# Antibody variants against a RelE/ParE toxin

The target is a RelE/ParE family toxin from Arcobacteraceae: MIITLHAAKRFLERVIGKTEFTNKDLELANAYLTKVLKNVVPTSVAKSFALPGFENQFYVVHKHNAIITIIPKRD

The starting antibody Fv, with heavy (H:) and light (L:) chains numbered sequentially, is: VH: EVQLVESGGGLVQPGGSLRLSCAASGFTISNVIMHWVRQAPGKGLEWVGLILHGPGFIIYDPKFQDRATISADNSKNTAYLQMNSLRAEDTAVYYCARMINLGALYWGQGTLVTVSS VL: DIQMTQSPSSLSASVGDRVTITCRASRDIYDWLNWYQQKPGKAPKVLIYYADSLEEGVPSRFSGSGSGTDYTLTISSLQPEDFATYYCLQGSSTPRTFGQGTKVEIK

Computed backbone of the complex, before any changes:
């Protein structure tokens, strides 16, 4: 599972609410997302799934083995 | 089923320190962003900071950063707010809250801190 | 920091009145706005989240609207239990910031 730079930035911006962040913040976000998504098996049928730990709040959008972005779960 | 119970408030002299506790039940605090908010008597709401304990993100309003410490103990399912160098203007009800539903805060009942000589 | 300007600071209204309360953010907050009701001696209670989503159990007379920097809470027909102080909160960036509050009083 590859965490894109864009997905790490969206986690900081949308989940944490941090709009100015350091390389250390990006490293922590990448490590966290890698850890919580390590057992998720992406499928070509579904393009998104709930972010573990935030199942009522955020979806993870992926393409193959890459996490592309994180979006609000409206509903 | 879900509860947040703040404790540790009371009377403190200026210059003193206090640790507030937020005991959570019905959910695991390490999986949720927890906030601290305060309200001086007769005044509005003031955000103190947040913690997402799992990855270790802790963020303060800059005006508290030098004298506040937010932490959590997963084994006790409890979040903490340590305040040092207390002054009269720190007299307030201190609330903890969990964040869910796209940023909505669900609050405990608060604990009163009174700073007076 | 994002400043939230809430207006009016207070208002007097009668039961059955339509009440509107506004919050203006100093920059775009991308619908990350919540509304809270607080009665004396009680913790705040969420009414609306993500600009316009009604919290479960909140009466449908409450609604939220707006986008960008301008957001509105509307009470379509004020009831006796709605006399309280209302706050907006932006969740777009840290530090999170509240509006100064609007006290709704009986006329």
């Amino acid at each position: 599972m590859i965490i894109t730079l864009h997905a790490a930035k969206r986690f900081l911006e949308r989940v944490i609410g941090k709009t100015e962040f350091t390389n250390k913040d990006l490293e922590l976000a990448n490590a966290y997302l890698t850890k919580v998504l390590k057992n998720v098996v992406p499928t070509s049928v579904a393009k998104s799934f709930a972010l573990p730990g935030f199942e009522n709040q955020f979806y993870v959008v992926h393409k193959h083995n890459a996490i592309i972005t994180i979006i609000p779960k409206r509903d | 089923e879900v509860q947040l119970v703040e404790s540790g408030g009371g009377l403190v002299q200026p210059g003193g320190s206090l640790r507030l506790s937020c005991a959570a039940s019905g959910f695991t605090i390490s999986n949720v962003i927890m906030h601290w908010v305060r309200q001086a008597p007769g005044k509005g709401l003031e955000w103190v900071g947040l913690i997402l304990h799992g990855p270790g993100f802790i963020i303060y309003d800059p005006k508290f950063q030098d004298r506040a410490t937010i932490s959590a103990d997963n084994s006790k399912n409890t979040a903490y707010l340590q305040m040092n160098s207390l002054r009269a203007e720190d007299t307030a009800v201190y609330y903890c809250a969990r964040m869910i539903n796209l940023g909505a805060l669900y609050w405990g009942q608060g604990t009163l801190v009174t700073v007076s000589s | 920091d994002i400043q939230m300007t809430q207006s009016p600071s207070s208002l007097s209204a009668s039961v059955g009145d339509r009440v509107t309360i506004t919050c203006r953010a100093s920059r775009d907050i991308y619908d990350w706005l919540n509304w809270y009701q607080q009665k004396p001696g009680k913790a705040p209670k969420v009414l609306i989240y993500y600009a316009d989503s009604l919290e479960e159990g909140v009466p449908s007379r409450f609604s939220g609207s707006g986008s960008g920097t301008d957001y509105t809470l509307t009470i379509s027909s004020l009831q006796p239990e709605d006399f309280a102080t209302y706050y907006c909160l932006q969740g777009s960036s840290t530090p999170r910031t509240f509006g100064q509050g609007t006290k709704v009083e009986i006329k």

Nothing here is measured; every structure and outcome is a computed prediction.

## CDR-H3 and the light chain

Does the variant with glycine in place of H:Leu102 and tyrosine in place of L:Arg96 improve on the starting design's predicted binding?

Prediction: No, a large regression, so the start remains the reference, the design to beat. In it, H:Leu102 lies against the target's Gln57, Pro72 and Lys73 (target residues carry no prefix), and L:Arg96 hydrogen-bonds to the Ile16 backbone. Glycine has no side chain and tyrosine lacks arginine's flexible reach. The variant cannot be placed reliably, and either mutation could be responsible.

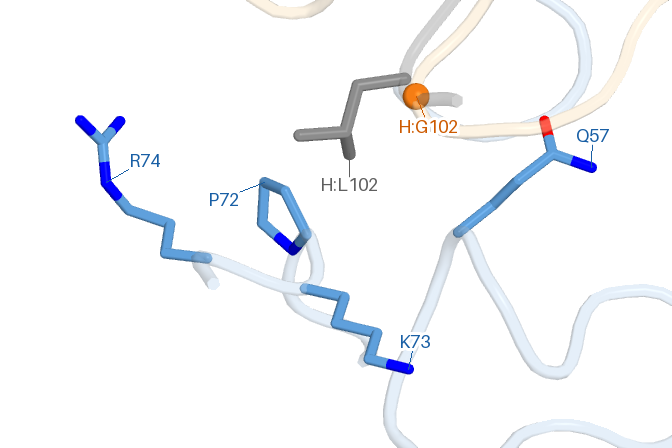
Glycine in place of H:Leu102 near Gln57, Pro72, Lys73 and Arg74, with the old side chain gray, the new residue orange and the target blue. These views use one predicted model apiece and draw its polar contacts as dashes; the text follows the consensus of the predictions, so the two can differ.

Would alanine in place of H:Pro55 and valine in place of L:Thr94 help or hurt the modelled interaction?

Prediction: Help, and this variant becomes the reference. L:Val94 keeps the backbone hydrogen bond to Gly17 and adds packing on Gly17 and Lys18. H:Ala55 still meets Tyr32, now joined by H:Asn31 and H:Leu52, while the H:Gly54 backbone bonds to Lys35. H:Leu102 loses Lys73. Removing proline may let CDR-H2 settle against the helix, though the mutations' contributions cannot be separated.

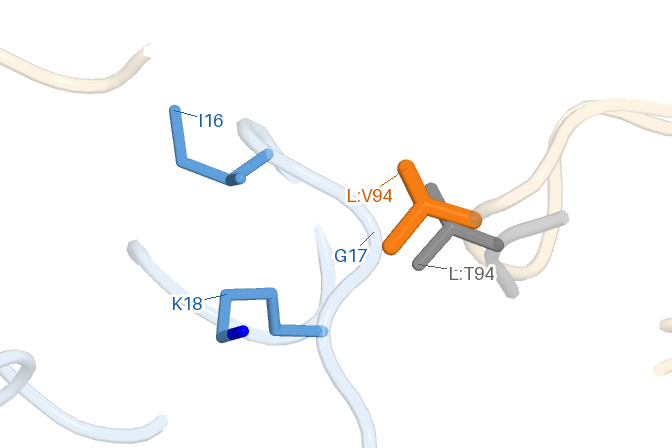
Valine in place of L:Thr94, beside Ile16, Gly17 and Lys18.

Which direction does predicted affinity move with isoleucine in place of H:Leu50, serine in place of H:Gly56 and methionine in place of L:Ser53?

Prediction: Downward, and the reference stays. L:Met53 gains packing on Arg74, while the heavy-chain positions still only graze Ile16 and Leu28. L:Arg96 loses its bond to Ile16, which may outweigh the new contact.

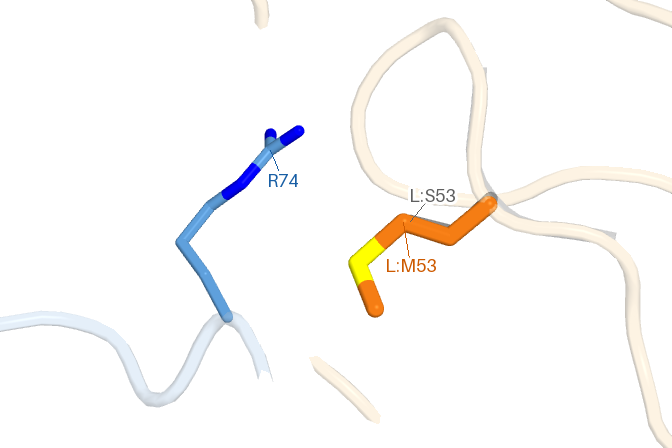
Methionine in place of L:Ser53, beside Arg74.

## CDR-H2 and the loops around it

Is modelled binding improved by phenylalanine in place of H:Leu50 and valine in place of H:Phe57?

Prediction: No, it regresses severely, and both are dropped. H:Leu50 only brushes Ile16, but H:Phe57 fills a largely hydrophobic patch formed by Phe11, Leu12, Ile16, Asp25, Leu28 and Ala29. Valine is probably too small to span it, although no dependable pose emerges to confirm this.

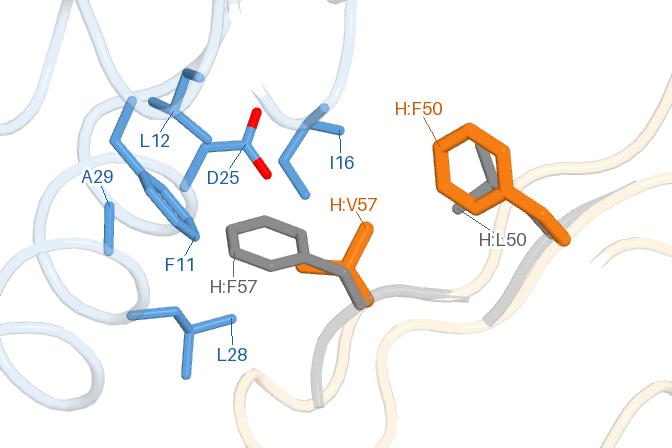
Valine in place of H:Phe57 and phenylalanine in place of H:Leu50, with Phe11, Leu12, Ile16, Asp25, Leu28 and Ala29.

Would phenylalanine in place of H:Leu50, now with glutamine in place of L:Val94, help or hurt the computed interaction?

Prediction: Hurt, so the reference holds. H:Phe50 and H:Ile59 gain contact with Ile16 as H:Leu52 loses it. L:Gln94 keeps the Gly17 bond and adds one to the Ile16 backbone, but gives up valine's packing on Gly17 and Lys18. This milder decline suggests that losing H:Phe57 contributes to the preceding collapse.

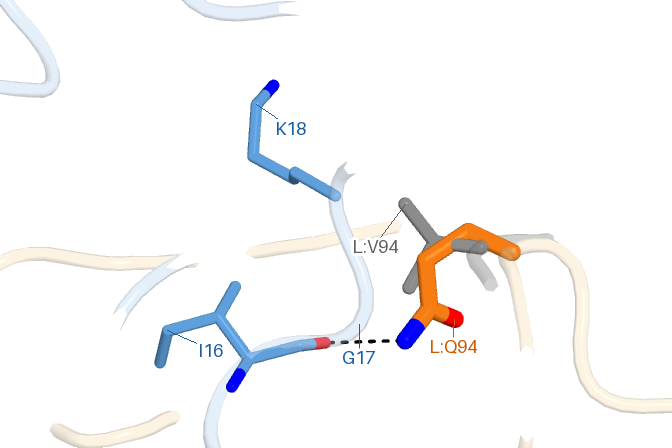
Glutamine in place of L:Val94, beside Ile16, Gly17 and Lys18.

Which way does expected affinity move with proline in place of both H:Gly56 and H:Asn101?

Prediction: Sharply downward, leaving the reference unchanged. The original residues make only glancing contact, H:Gly56 with Leu28 and H:Asn101 with Asn56 and Gln57. Proline restricts the backbone and removes its amide hydrogen, so either loop may be distorted. The model finds no convincing complex.

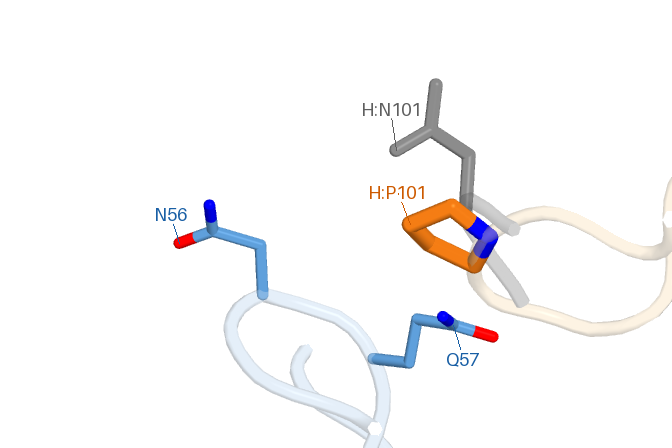
Proline in place of H:Asn101, near Asn56 and Gln57.

Do histidine in place of L:Ser92 and tryptophan in place of L:Val94 improve predicted binding?

Prediction: No, a large regression, and neither is kept. L:His92 packs against Thr19, which serine only skims, and L:Trp94 covers Ile16, Gly17 and Lys18. H:Leu102 also reaches Phe58. Yet the Gly17 backbone bond and the L:Arg96 bond to Ile16 both disappear, suggesting that the rings push CDR-L3 out of hydrogen-bonding alignment.

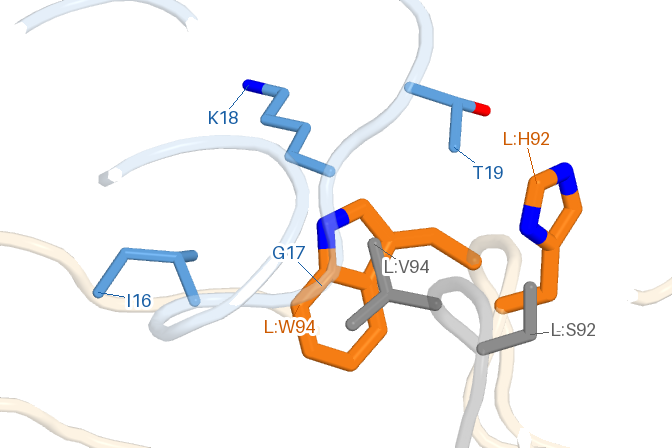
Tryptophan in place of L:Val94 and histidine in place of L:Ser92, along Ile16, Gly17, Lys18 and Thr19.

Would lysine in place of H:Gly54, phenylalanine in place of H:Ala55 and tyrosine in place of H:Leu102 help or hurt in the model?

Prediction: Hurt badly; the reference stands. In it, these positions meet Lys35, Tyr32, and Gln57 with Pro72, respectively. All the replacements are larger, and lysine brings positive charge near Lys35. Crowding or repulsion is plausible, but without a trustworthy pose the cause stays open.

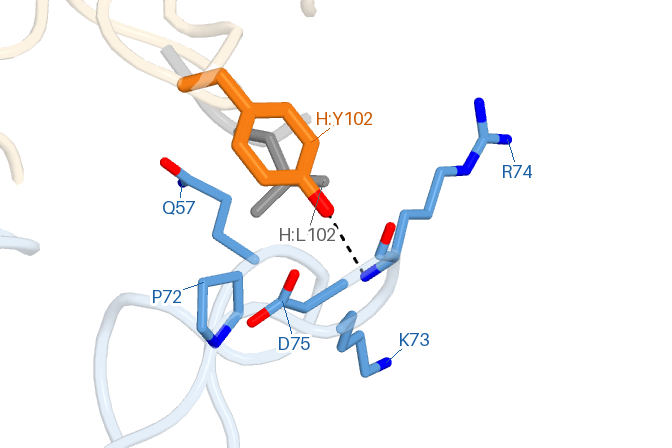
Tyrosine in place of H:Leu102, near Gln57, Pro72, Lys73, Arg74 and Asp75.

## The loop from Phe54 to Gln57 and its surroundings

Which direction does computed affinity move with leucine in place of H:Ile33, asparagine in place of H:Gly54 and histidine in place of H:Asn101?

Prediction: Upward, making this the reference. H:Leu33 retains contact with Val15 and Phe54, and H:His101 still only skirts Asn56 and Gln57. H:Asn54 keeps the backbone bond to Lys35 and adds packing on Tyr32. Nearby, H:Leu52 gains Phe11, and H:Met99 gains Phe54 and Gln57. The fit seems snugger overall, though no single mutation can take the credit.

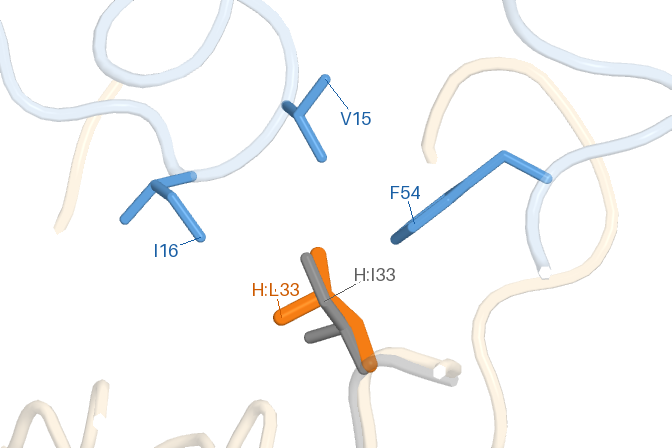
Leucine in place of H:Ile33, beside Val15, Ile16 and Phe54.

Does the variant with phenylalanine in place of L:Trp32 and aspartate in place of L:Arg96 represent an improvement in predicted binding?

Prediction: No, a steep regression, and it is discarded. Tryptophan rests on Phe58 and Pro72, which the smaller ring hardly reaches. Aspartate, short and negative, cannot replace arginine as a hydrogen-bond donor to Ile16 and makes no lasting contact. H:Asn31 also loses Tyr32 and H:Leu52 loses Phe11; new packing on Phe58 and Gly17 by other residues does not compensate.

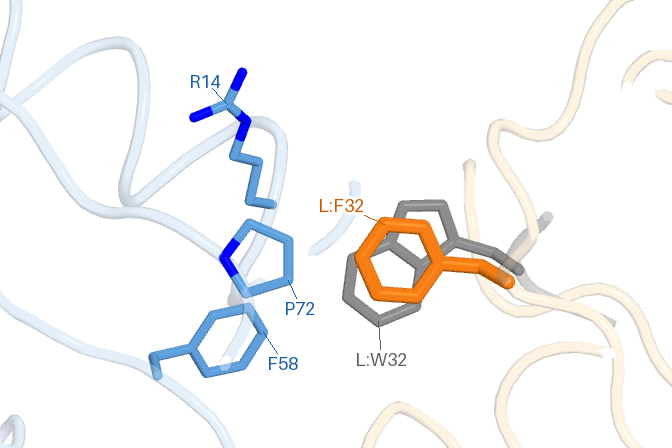
Phenylalanine in place of L:Trp32, near Arg14, Phe58 and Pro72.

Would glutamine in place of H:Met99 and glycine in place of H:Leu102 help or hurt the predicted interaction?

Prediction: Help, and both enter the reference. Methionine's packing on Phe54 and Gln57, and its backbone bond to Gln57, give way to a hydrogen bond from glutamine to Gln57. H:Gly102 trades leucine's packing on Gln57 and Pro72 for a backbone bond with Asn56. H:His101 now packs on Asn56 and H:Ile59 on Ile16, while H:Leu33 loses Val15. CDR-H3 appears to suit this polar loop better. Since glycine is tolerated here, the first variant's collapse more likely reflects the loss of L:Arg96, though the backgrounds differ.

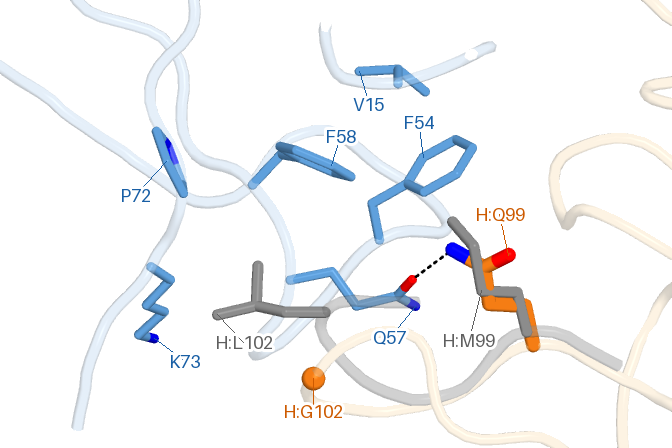
Glutamine in place of H:Met99 and glycine in place of H:Leu102, with Val15, Phe54, Gln57, Phe58, Pro72 and Lys73.

## Around Tyr32 and Ile16

Where does predicted affinity go with valine in place of H:Ala55 and isoleucine in place of H:Gly56?

Prediction: Far downward, so the reference is kept. H:Val55 adds Ala31 to its Tyr32 contact and H:Asn54 engages Lys35, but H:Ile56 finds no steady partner. H:Asn31 loses its bond and packing with Tyr32, and H:Leu52 leaves Phe54. Branched side chains in this turn may displace their neighbours.

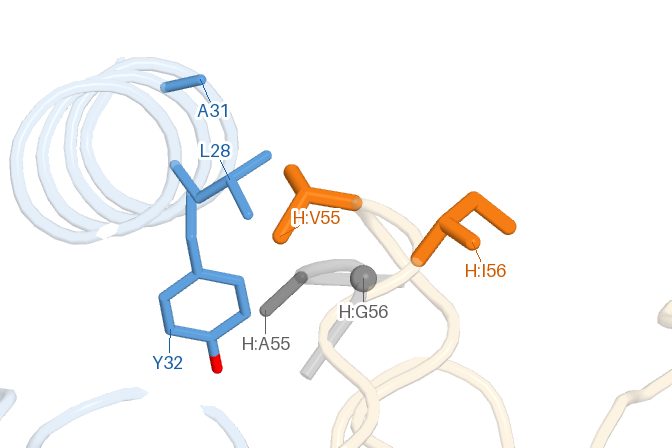
Valine in place of H:Ala55 and isoleucine in place of H:Gly56, near Leu28, Ala31 and Tyr32.

Do tyrosine in place of H:Leu50 and glutamate in place of L:Tyr50 improve modelled binding?

Prediction: No; it is neither better nor worse, and the reference stays. H:Tyr50 packs on Ile16 and bonds to its backbone. L:Glu50 gives up tyrosine's packing on Arg74 and, despite its charge, only brushes Lys73. H:Leu52 loses Phe11 and Tyr32, and H:Phe57 loses Ala29. Gains and losses apparently cancel.

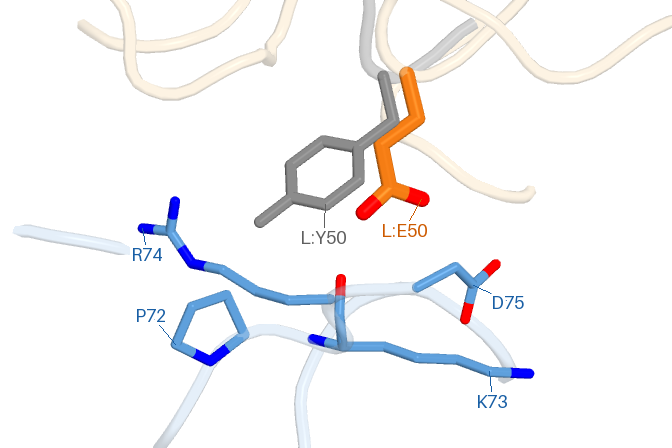
Glutamate in place of L:Tyr50, near Pro72, Lys73, Arg74 and Asp75.

Would tyrosine in place of H:Ala55 and histidine in place of L:Val94 help or hurt the expected interaction?

Prediction: Hurt greatly, and neither is retained. Alanine sits against Tyr32, while valine packs on Lys18 and bonds through its backbone to Gly17. The variant yields no reliable pose. Earlier rings at each position also accompany large declines, so both sites may be short of room.

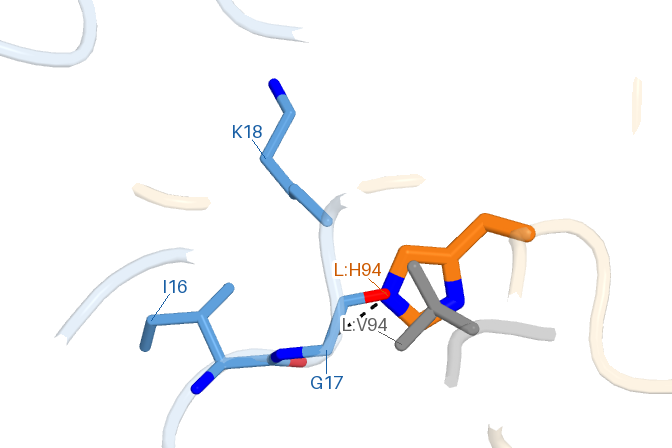
Histidine in place of L:Val94, near Ile16, Gly17 and Lys18.

Which direction does modelled affinity move with tryptophan in place of H:Ile59 and glycine in place of H:Gln99?

Prediction: Downward; the reference holds. H:Trp59 reaches Lys18 as well as Ile16, L:Val94 gains Ile16, and H:Asn54 bonds to Lys35 through its backbone. However, H:Phe57 loses Ile16, and glycine forfeits the hydrogen bond to Gln57. Either loss could explain the decline.

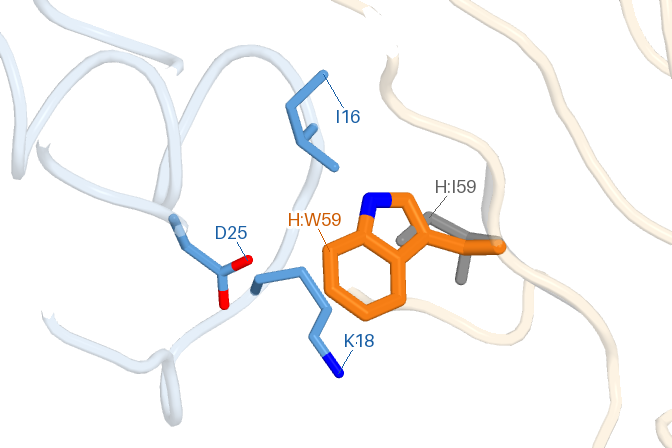
Tryptophan in place of H:Ile59, with Ile16, Lys18 and Asp25.

Does phenylalanine in place of both H:Leu33 and H:Leu52 improve predicted binding?

Prediction: No, a large regression, and the reference is unchanged. H:Phe33 adds Val15 and Ile16 to its Phe54 contact, while H:Phe52 keeps Tyr32 and Phe54 but loses Phe11. Despite gains at Lys18 and Lys35, H:Asn31 comes away from Tyr32 and H:Val32 from Gly53. The added bulk may lever CDR-H1 off the surface.

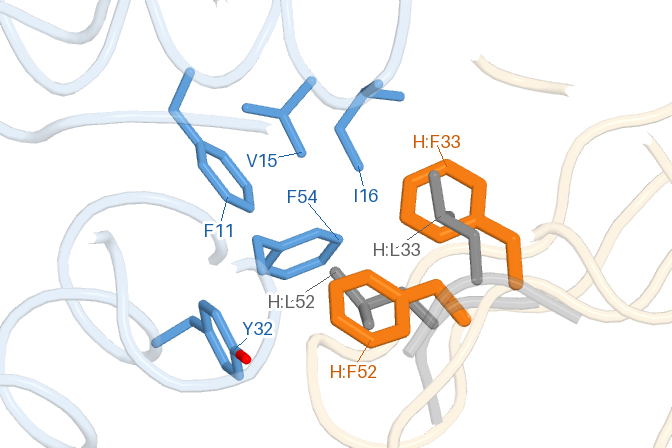
Phenylalanine in place of H:Leu52 and H:Leu33, among Phe11, Val15, Ile16, Tyr32 and Phe54.

## What the target favors

The best design carries H:Leu33, H:Asn54, H:Ala55, H:Gln99, H:His101, H:Gly102 and L:Val94. It is predicted to bind far better than the start, with a confidently modelled interface.

Its sequence is: VH: EVQLVESGGGLVQPGGSLRLSCAASGFTISNVLMHWVRQAPGKGLEWVGLILHNAGFIIYDPKFQDRATISADNSKNTAYLQMNSLRAEDTAVYYCARQIHGGALYWGQGTLVTVSS VL: DIQMTQSPSSLSASVGDRVTITCRASRDIYDWLNWYQQKPGKAPKVLIYYADSLEEGVPSRFSGSGSGTDYTLTISSLQPEDFATYYCLQGSSVPRTFGQGTKVEIK

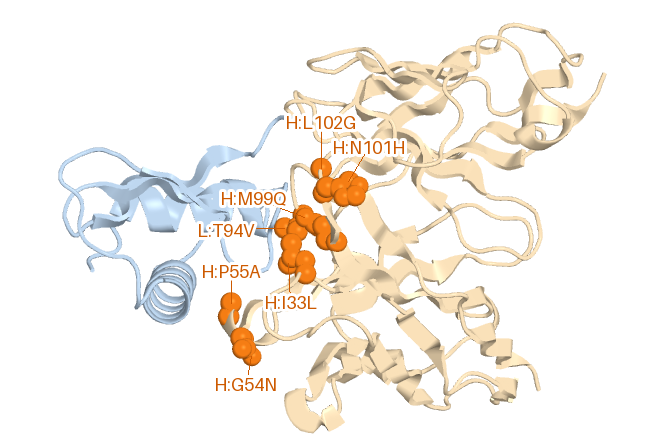
The final complex, with the target pale blue, the binder pale orange and side chains that differ from the start as orange spheres.

The predictions favor an aromatic H:Phe57 in the hydrophobic patch between the helices, with leucines at H:33 and H:52 against Phe54. Tyr32 suits the compact H:Asn31, H:Asn54 and H:Ala55. The loop at Asn56 and Gln57 favors hydrogen bonds from H:Gln99 and the CDR-H3 backbone, with glycine at H:102.

On the light chain, they favor L:Arg96 and a compact L:Val94 bonding to the backbone of Ile16 and Gly17, and the broad ring of L:Trp32 over Phe58 and Pro72. Arg74 is met by L:Tyr50 and by salt bridges from L:Asp31 and L:Asp52.

They disfavor rings at H:55 and L:94, replacing H:Gly56, paired phenylalanines at H:33 and H:52, and extra packing that costs the bonds to Ile16, Gly17 or Tyr32. Because mutations come in groups, these preferences are inferences from combinations.